User: The target is a Rha family transcriptional regulator from Enterobacterales.

Target sequence: MSIEILQRAIDALGSTKKFAEQLGISEQAVGRWKNKYKGIVPSGRVLHVAAISGISPHELRPDLYPNPTDGLPADQQNISTNI

Starting antibody Fv, numbered sequentially along each chain: VH: QVQLVQSGAEVKKPGSSVKVSCKASGGSIRHTIVGWVRQAPGQGLEWVGSVKVARGKTNYARKFQGRVTITADKSSNIAYMELTSLRFEDTAVYYCARWGQLIPSPPIPTGGHGGEVWGQGTTVTVSS VL: QSALTQPPSASGSPGQSVTISCTGTYNDIEDDYDISWYQQHAGKVPKLMIFEVDERPSGVPDRFSGSKSGNTASLTVSGLQAEDEADYYCSSGDYVIGAWVFGGGTKLTVL

Structure prediction before any mutation:
């Protein structure tokens, strides 16, 4: 579920504050993603969230990244089965 | 460095069709949303429709349902909007806009989302 | 037809603040919509000034700010300058459906 995936991304950074700082946005914006957008990461933020959190673009936005390895760097295309 | 370059101006007769192209450079559009917005002379911005490029899922404003087709070709990195049964009131500048990050290397966010990258506009004139 | 209502015009003197409102029908702005603001000078492509209610893209001056209260979003331009004279549009989007709507626009005049 999208809210749970977003929370995992936040937890990977340790706090909402650190997550927001890494993205260069306010904690209020992150709160809106969680509470108003039901855990949906805005399309323009997906790759940055994935890079800082380790949550794949596919997990964050399967409607935009339909295959499990979509949006991953080329050297990570073959390691999805090890995680 | 991300750019959207649209096809040139068109003069069309009522009842005909127009197909506007929008070519992206600086990254793939595959995982983005490409939207189309028009502006008639002296009027405001009006959303026409969009496509989620990865699976080709479209959404059209109710006003354009049945007359508009929005597509994207992932391999050529081009999105298209086709408007049929043209009327005089379809005279407008048609903009494409990309919502979603093109895949950079390395990933460097360059600011917002949703309409951040706009094409230069394509003037469509419907005239007898 | 737009579900977002903006005043058709607004004005202010240099150095002052002006606020442009954007009101949705029912709970359009309050509920599940992303709110953006665009600036358009005559003959130019629209430029994103505010997204996600109150976030500024890189390169947009901090005298442009956004807020939301209930079903009304606001764009505030402080320290008004002559180049701020333009049309301003709010928009509301749904990232899941991929649908957007624009307000009717507000012509900002710098006196």
């Amino acid at each position: 579920m999208s809210i749970e995936i977003l929370q995992r991304a936040i937890d990977a950074l340790g706090s909402t504050k650190k997550f927001a700082e890494q993205l260069g946005i306010s904690e209020q914006a992150v709160g809106r993603w969680k509470n108003k957008y039901k855990g949906i990461v805005p399309s323009g933020r997906v790759l940055h969230v994935a890079a800082i959190s380790g949550i794949s673009p596919h997990e964050l936005r399967p409607d935009l990244y339909p295959n499990p390895t979509d949006g991953l760097p080329a050297d990570q295309q073959n390691i999805s089965t090890n995680i | 460095q991300v750019q959207l370059v649209q096809s040139g101006a068109e003069v069309k007769k009522p009842g005909s069709s127009v197909k506007v192209s929008c070519k992206a450079s600086g990254g793939s559009i595959r995982h983005t949303i490409v939207g189309w917005v028009r502006q008639a002379p002296g009027q405001g911005l009006e959303w026409v429709g969009s496509v989620k490029v990865a699976r080709g899922k479209t959404n059209y404003a109710r006003k354009f349902q049945g007359r508009v087709t929005i597509t994207a070709d992932k391999s050529s990195n081009i999105a298209y909007m086709e408007l049929t049964s043209l009327r005089f009131e379809d005279t407008a500048v048609y903009y494409c806009a990309r919502w979603g990050q093109l895949i950079p290397s390395p990933p460097i966010p360059t600011g917002g989302h949703g309409g951040e990258v706009w094409g230069q506009g394509t003037t469509v004139t419907v005239s007898s | 037809q737009s579900a977002l209502t903006q005043p058709p015009s607004a004005s202010g003197s240099p150095g002052q603040s002006v606020t442009i409102s954007c009101t949705g029908t029912y709970n359009d702005i309050e509920d599940d919509y992303d709110i953006s603001w665009y600036q358009q000078h005559a003959g130019k492509v629209p430029k994103l000034m505010i997204f996600e209610v109150d976030e500024r893209p890189s390169g947009v001056p901090d005298r442009f700010s956004g807020s939301k209260s209930g079903n009304t979003a606001s764009l505030t331009v402080s320290g008004l300058q002559a180049e701020d004279e333009a049309d301003y549009y709010c928009s509301s989007g749904d990232y899941v459906i991929g649908a957007w709507v624009f307000g009717g626009g507000t012509k900002l005049t710098v006196l």

Advisor: Every structure and binding effect discussed here is computed, not measured.

User: What happens with heavy-chain A54→V plus light-chain D31→G and V53→N?

Advisor: The mutant is predicted to be deleterious. In the starting design, our reference, heavy-chain A54 rests on target P66, light-chain D31 grazes target K36, and light-chain V53 lies against target R32. The mutant cannot be placed reliably on the target, so contacts cannot identify the cause.

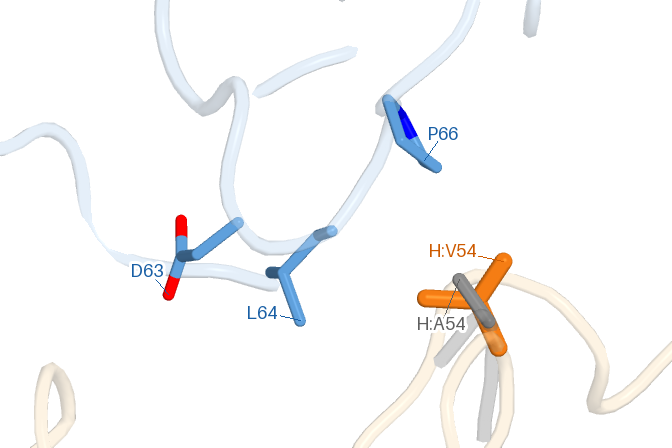
Heavy-chain A54→V near target D63, L64 and P66, with the old side chain gray, the new one orange and target residues blue. These views use one predicted model apiece and draw its polar contacts as dashes; the text follows the consensus of the predictions, so the two can differ.

User: What about heavy-chain P109→Y with light-chain Y33→D and E55→Q?

Advisor: Together they are predicted to be beneficial, and this mutant becomes the reference. Heavy-chain P109 meets only target H48, whereas the larger tyrosine covers L47, H48 and A51 along that helix. Light-chain Y33 only brushes target Y37; aspartate bonds to it through its own backbone and forms a salt bridge with target R32. Light-chain Q55 gives up glutamate's hydrogen bonds to target S26. The gains plausibly outweigh the losses, though no single mutation can take credit.

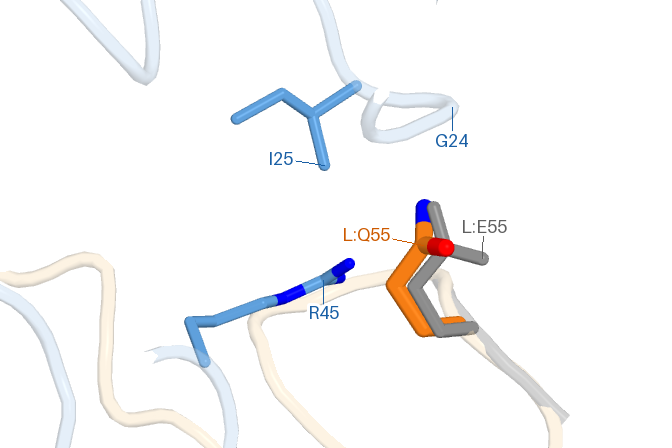
Light-chain E55→Q near target G24, I25 and R45, with the old binder laid onto the new pose.

User: And heavy-chain L102→M?

Advisor: It is predicted to be neutral. Neither side chain keeps a steady hold on the target, and leucine stays.

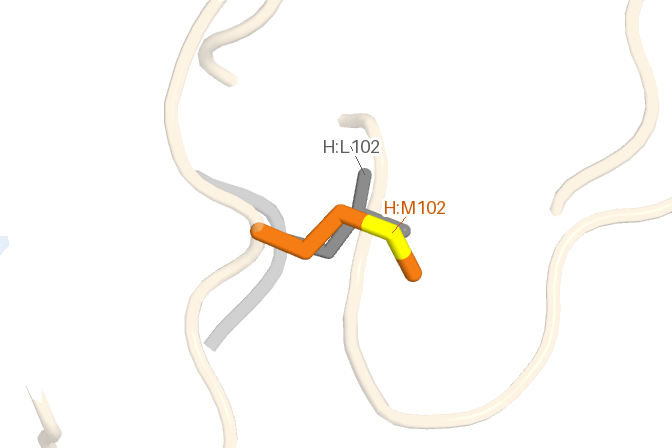
Heavy-chain L102→M, with no target residue close enough to draw.

User: How does heavy-chain R55→K fare with light-chain V53→E and W100→S?

Advisor: The prediction is neutral, so the reference stands. Heavy-chain K55 rests on target P66 as arginine does. Light-chain E53 adds a salt bridge to target R32, while light-chain position 100 makes no lasting contact either way. Light-chain Y95 loses its backbone hydrogen bond to target R61.

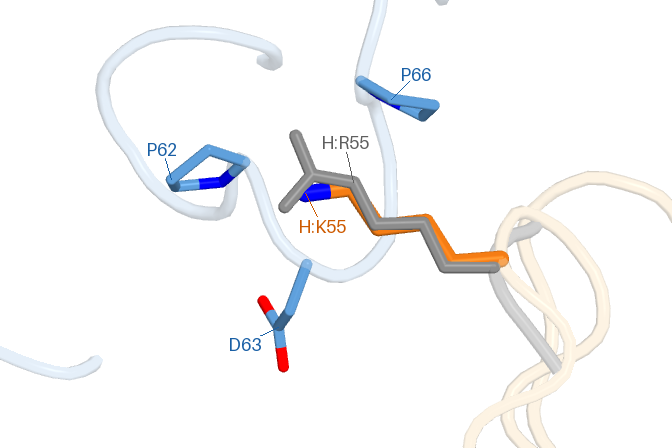
Heavy-chain R55→K beside target P62, D63 and P66.

User: What does light-chain V53→E do alone?

Advisor: This too is predicted to be neutral and is not kept. Glutamate pairs with target R32 where valine has no stable contact. The attraction may only repay the cost of pulling water off both charges.

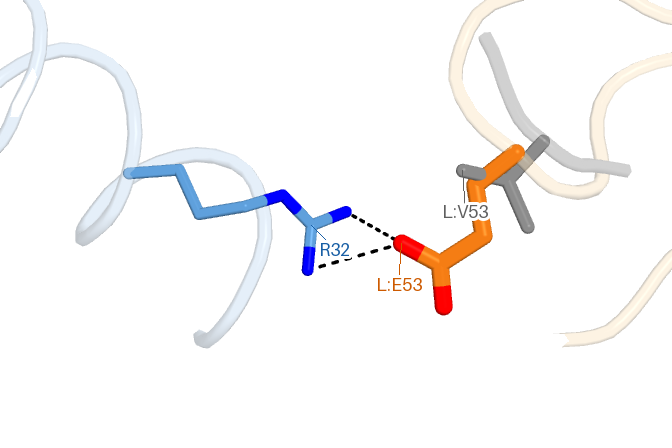
Light-chain V53→E beside target R32.

User: What about heavy-chain K52→I and W99→I with light-chain Y95→P?

Advisor: Predicted to be beneficial, all three enter the reference. Heavy-chain I52 still lies against target D63 and L64, shedding lysine's salt bridge to D63 but also its likely repulsion from target R61. Heavy-chain position 99 grazes target S43 before and after.

Light-chain P95 keeps tyrosine's packing against target Y37 and P42, releases I40, V41 and R61, and makes two hydrogen bonds to S43 through its backbone. The pose shifts, bringing heavy-chain I33 onto target S43 and letting the light-chain V96 backbone bond to target R61. Proline may hold the loop in a suitable shape, but its contribution is not isolated.

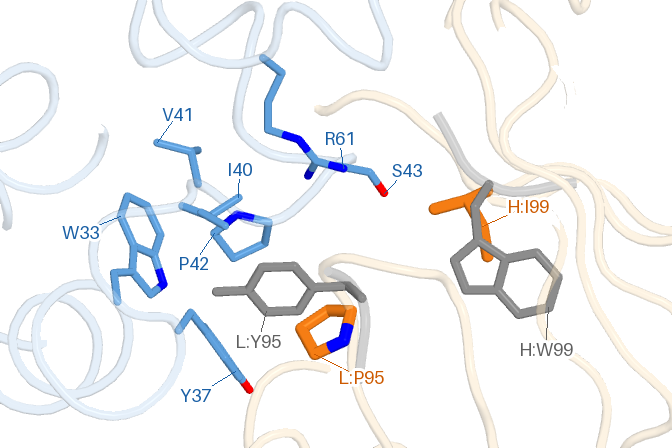
Light-chain Y95→P and heavy-chain W99→I with target Y37, P42, S43, R61 and their neighbors.

User: And heavy-chain G100→K with light-chain D31→I and D33→E?

Advisor: The combination is predicted to be strongly deleterious. In the reference, heavy-chain G100 skims target G44, light-chain D31 skims target K36, and light-chain D33 pairs with target R32. No dependable pose emerges for the mutant, so crowding by lysine or a disturbed salt bridge remain guesses.

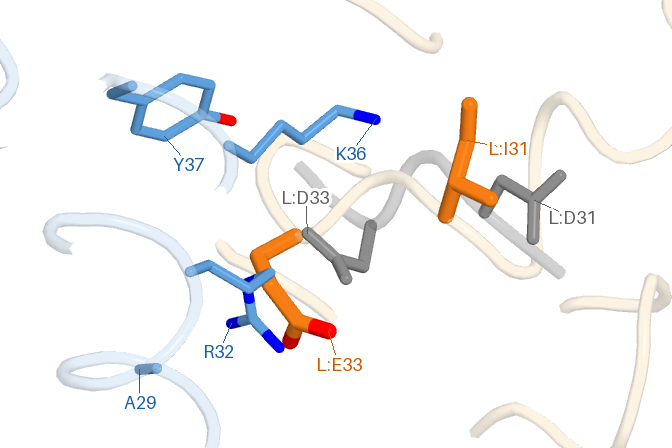
Light-chain D33→E and D31→I laid onto the reference pose, near target A29, R32, K36 and Y37.

User: What follows from heavy-chain Y109→P and T110→L with light-chain P95→Y?

Advisor: A deleterious effect is predicted. Heavy-chain position 109 loses target L47 and A51, although its previously unengaged neighbor, now L110, reaches target H48. Light-chain Y95 keeps target P42 but loses Y37 and the backbone-to-backbone bond with S43. The added leucine contact apparently cannot make up for these losses.

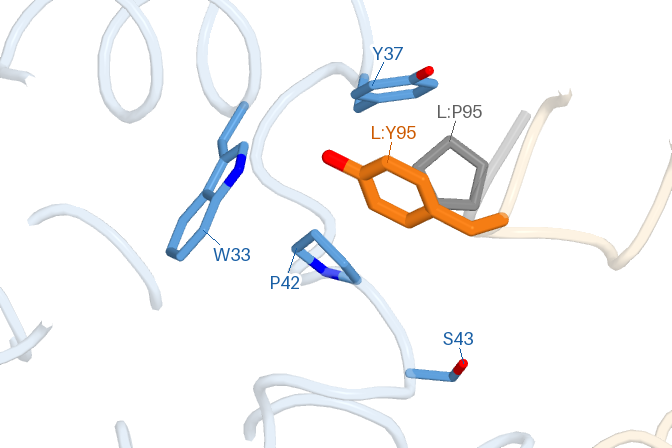
Light-chain P95→Y among target W33, Y37, P42 and S43.

User: How about heavy-chain A54→D and R55→L with light-chain D33→G?

Advisor: This mutant is predicted to be strongly deleterious, and its placement is uncertain. In the reference, heavy-chain A54 sits against target L64 and P66, and heavy-chain R55 also meets P66. Aspartate may suit that nonpolar patch poorly, and light-chain G33 cannot form the salt bridge to target R32.

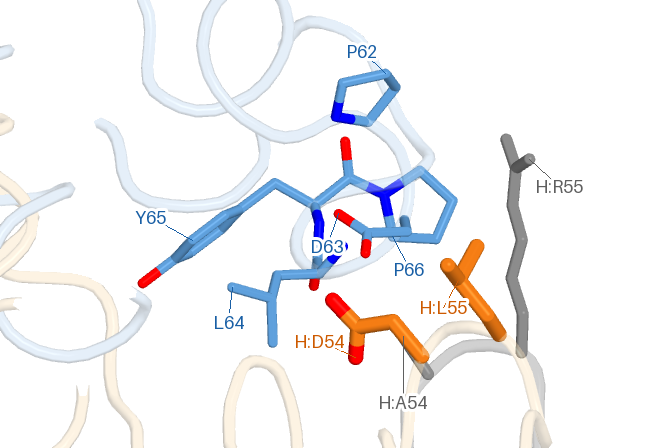
Heavy-chain R55→L and A54→D laid onto the reference pose, beside target P62 through P66.

User: And heavy-chain P104→H with light-chain Q55→S and P95→H?

Advisor: These are predicted to be strongly deleterious. Light-chain H95 preserves the backbone bonds to target S43 but loses proline's packing against Y37 and P42, and heavy-chain I33 leaves S43. Light-chain S55 loses only faint contacts, and heavy-chain position 104 has no steady partner in either model. The lost packing is a plausible cause.

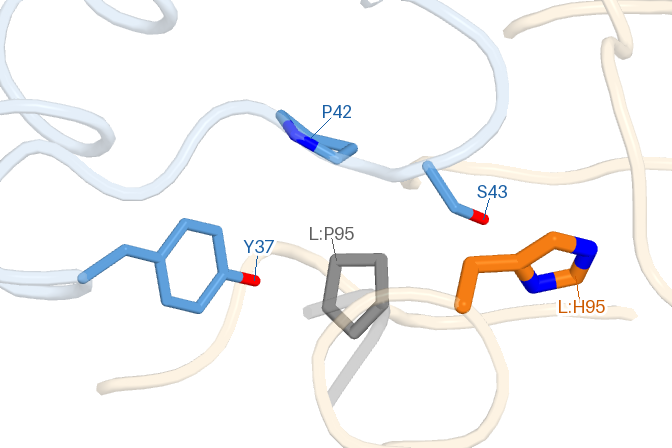
Light-chain P95→H with target Y37, P42 and S43.

User: What does light-chain V53→E do in the current reference?

Advisor: Again it is predicted to be neutral. Glutamate gains the salt bridge to target R32 and heavy-chain R55 meets target D63, but with no clear benefit, valine stays.

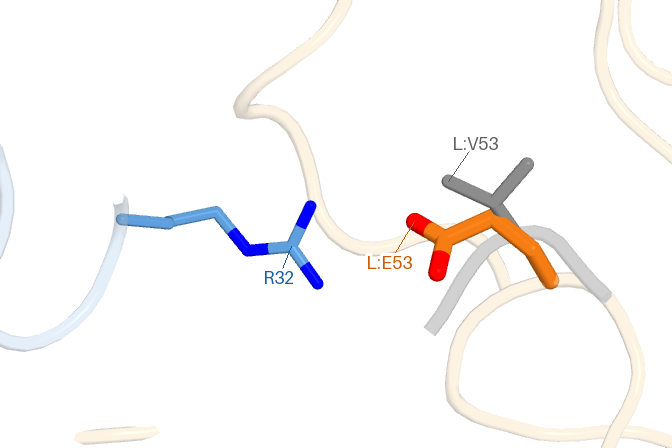
Light-chain V53→E near target R32.

User: What about heavy-chain I33→V and L102→D with light-chain V96→D?

Advisor: The predicted effect is strongly deleterious. Light-chain D96 trades valine's packing against target Y37 and I40 for a salt bridge with R61. Heavy-chain V33 scarcely reaches target S43, and heavy-chain D102 loses leucine's backbone bond to target G44. The pose moves, and light-chain P95 comes off target Y37 and P42. One charge pair seems a poor substitute for that close fit.

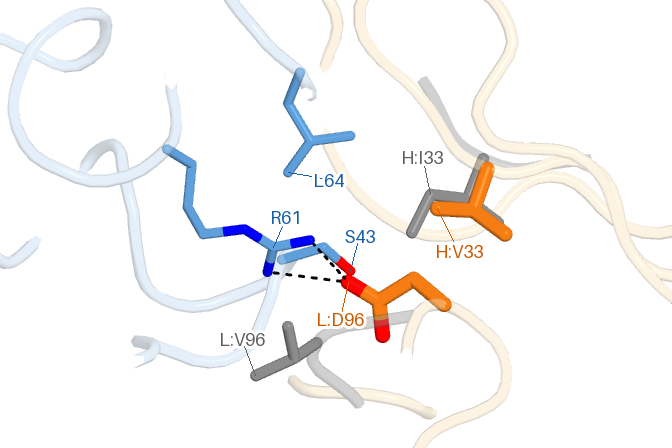
Light-chain V96→D and heavy-chain I33→V near target S43, R61 and L64, with the old binder laid onto the new pose.

User: And light-chain D31→E?

Advisor: This mutation is predicted to be beneficial and joins the reference. Aspartate only grazes target K36, whereas glutamate hydrogen-bonds to it through its own backbone. Heavy-chain Q101 also gains a bond to target Y65, and light-chain D33 settles against target A29. With the charge unchanged, the benefit may come from how the loops sit.

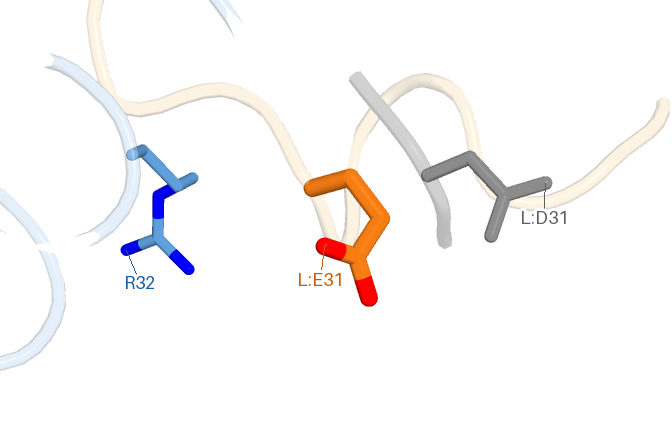
Light-chain D31→E with target R32.

User: How does heavy-chain G100→N fare?

Advisor: It is predicted to be deleterious. Both residues merely skim target G44, so contacts do not explain it. The loop may need glycine's small size or flexibility, which would also fit the earlier lysine mutant.

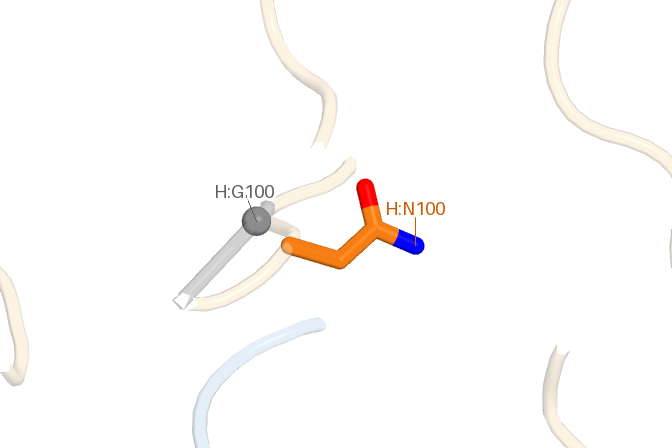
Heavy-chain G100→N, with no target residue near enough to show.

User: What about light-chain V96→I?

Advisor: That one extra carbon is predicted to be strongly deleterious. Isoleucine keeps valine's contacts with target Y37, I40 and R61. Elsewhere, the three contacts that arrive with light-chain E31 vanish, although light-chain D32 meets target R32 and light-chain D33 pairs with target K36. The added bulk may unsettle neighboring loops.

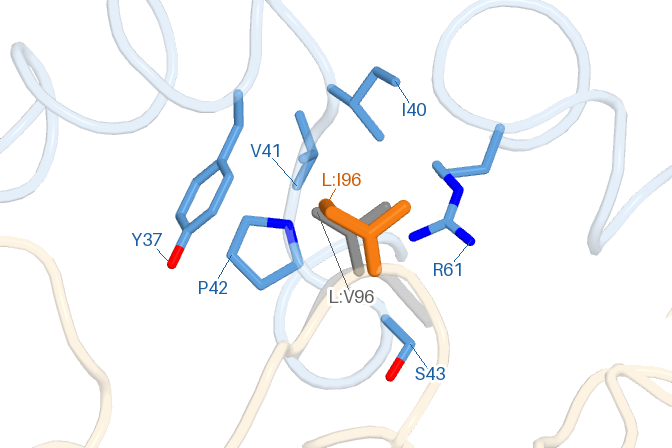
Light-chain V96→I among target Y37, I40, V41, P42, S43 and R61.

User: And heavy-chain I99→L?

Advisor: The swap is predicted to be deleterious. Leucine loses isoleucine's faint touch on target S43, which hardly explains the result; branching may matter for packing within the antibody.

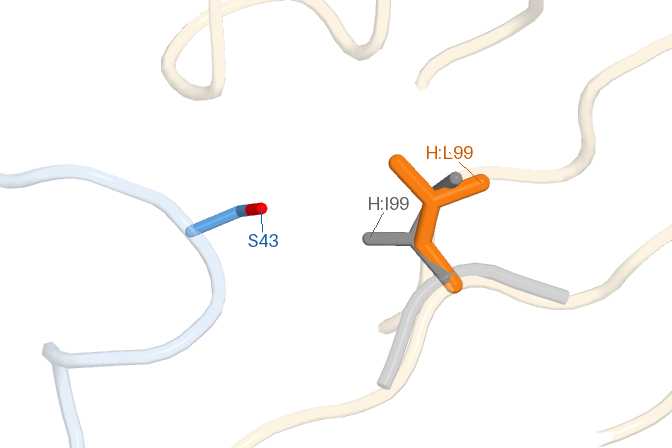
Heavy-chain I99→L near target S43.

User: Which design is best overall, and what does this target want?

Advisor: The best carries heavy-chain K52→I, W99→I and P109→Y with light-chain D31→E, Y33→D, E55→Q and Y95→P. It is predicted to be far better than the start, with a confidently modelled interface.

Its sequence: VH: QVQLVQSGAEVKKPGSSVKVSCKASGGSIRHTIVGWVRQAPGQGLEWVGSVIVARGKTNYARKFQGRVTITADKSSNIAYMELTSLRFEDTAVYYCARIGQLIPSPPIYTGGHGGEVWGQGTTVTVSS VL: QSALTQPPSASGSPGQSVTISCTGTYNDIEEDDDISWYQQHAGKVPKLMIFEVDQRPSGVPDRFSGSKSGNTASLTVSGLQAEDEADYYCSSGDPVIGAWVFGGGTKLTVL

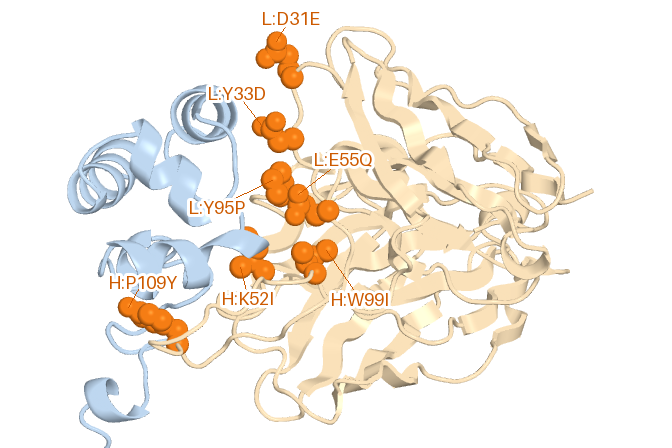
The whole final complex, with the target pale blue, the binder pale orange and side chains that differ from the start as orange spheres.

The predictions favor compact nonpolar residues at light-chain 95 and 96: proline and valine cover target Y37, I40 and P42 while their backbones bond to S43 and R61. They also favor acidic light-chain E31 and D33 beside target K36 and R32. On the heavy chain, they favor aromatic Y109 and P104 against the target's L47 and A51, and nonpolar I52 and small A54 along target D63, L64 and P66. Many of these preferences rest on combined mutations.

Single mutations argue for keeping light-chain E31 and V96 and heavy-chain I99 and G100. The predictions discourage bulk at light-chain 96 or heavy-chain 100 and, less certainly, charges in place of nonpolar packing. An extra salt bridge from light-chain 53 brings no predicted gain.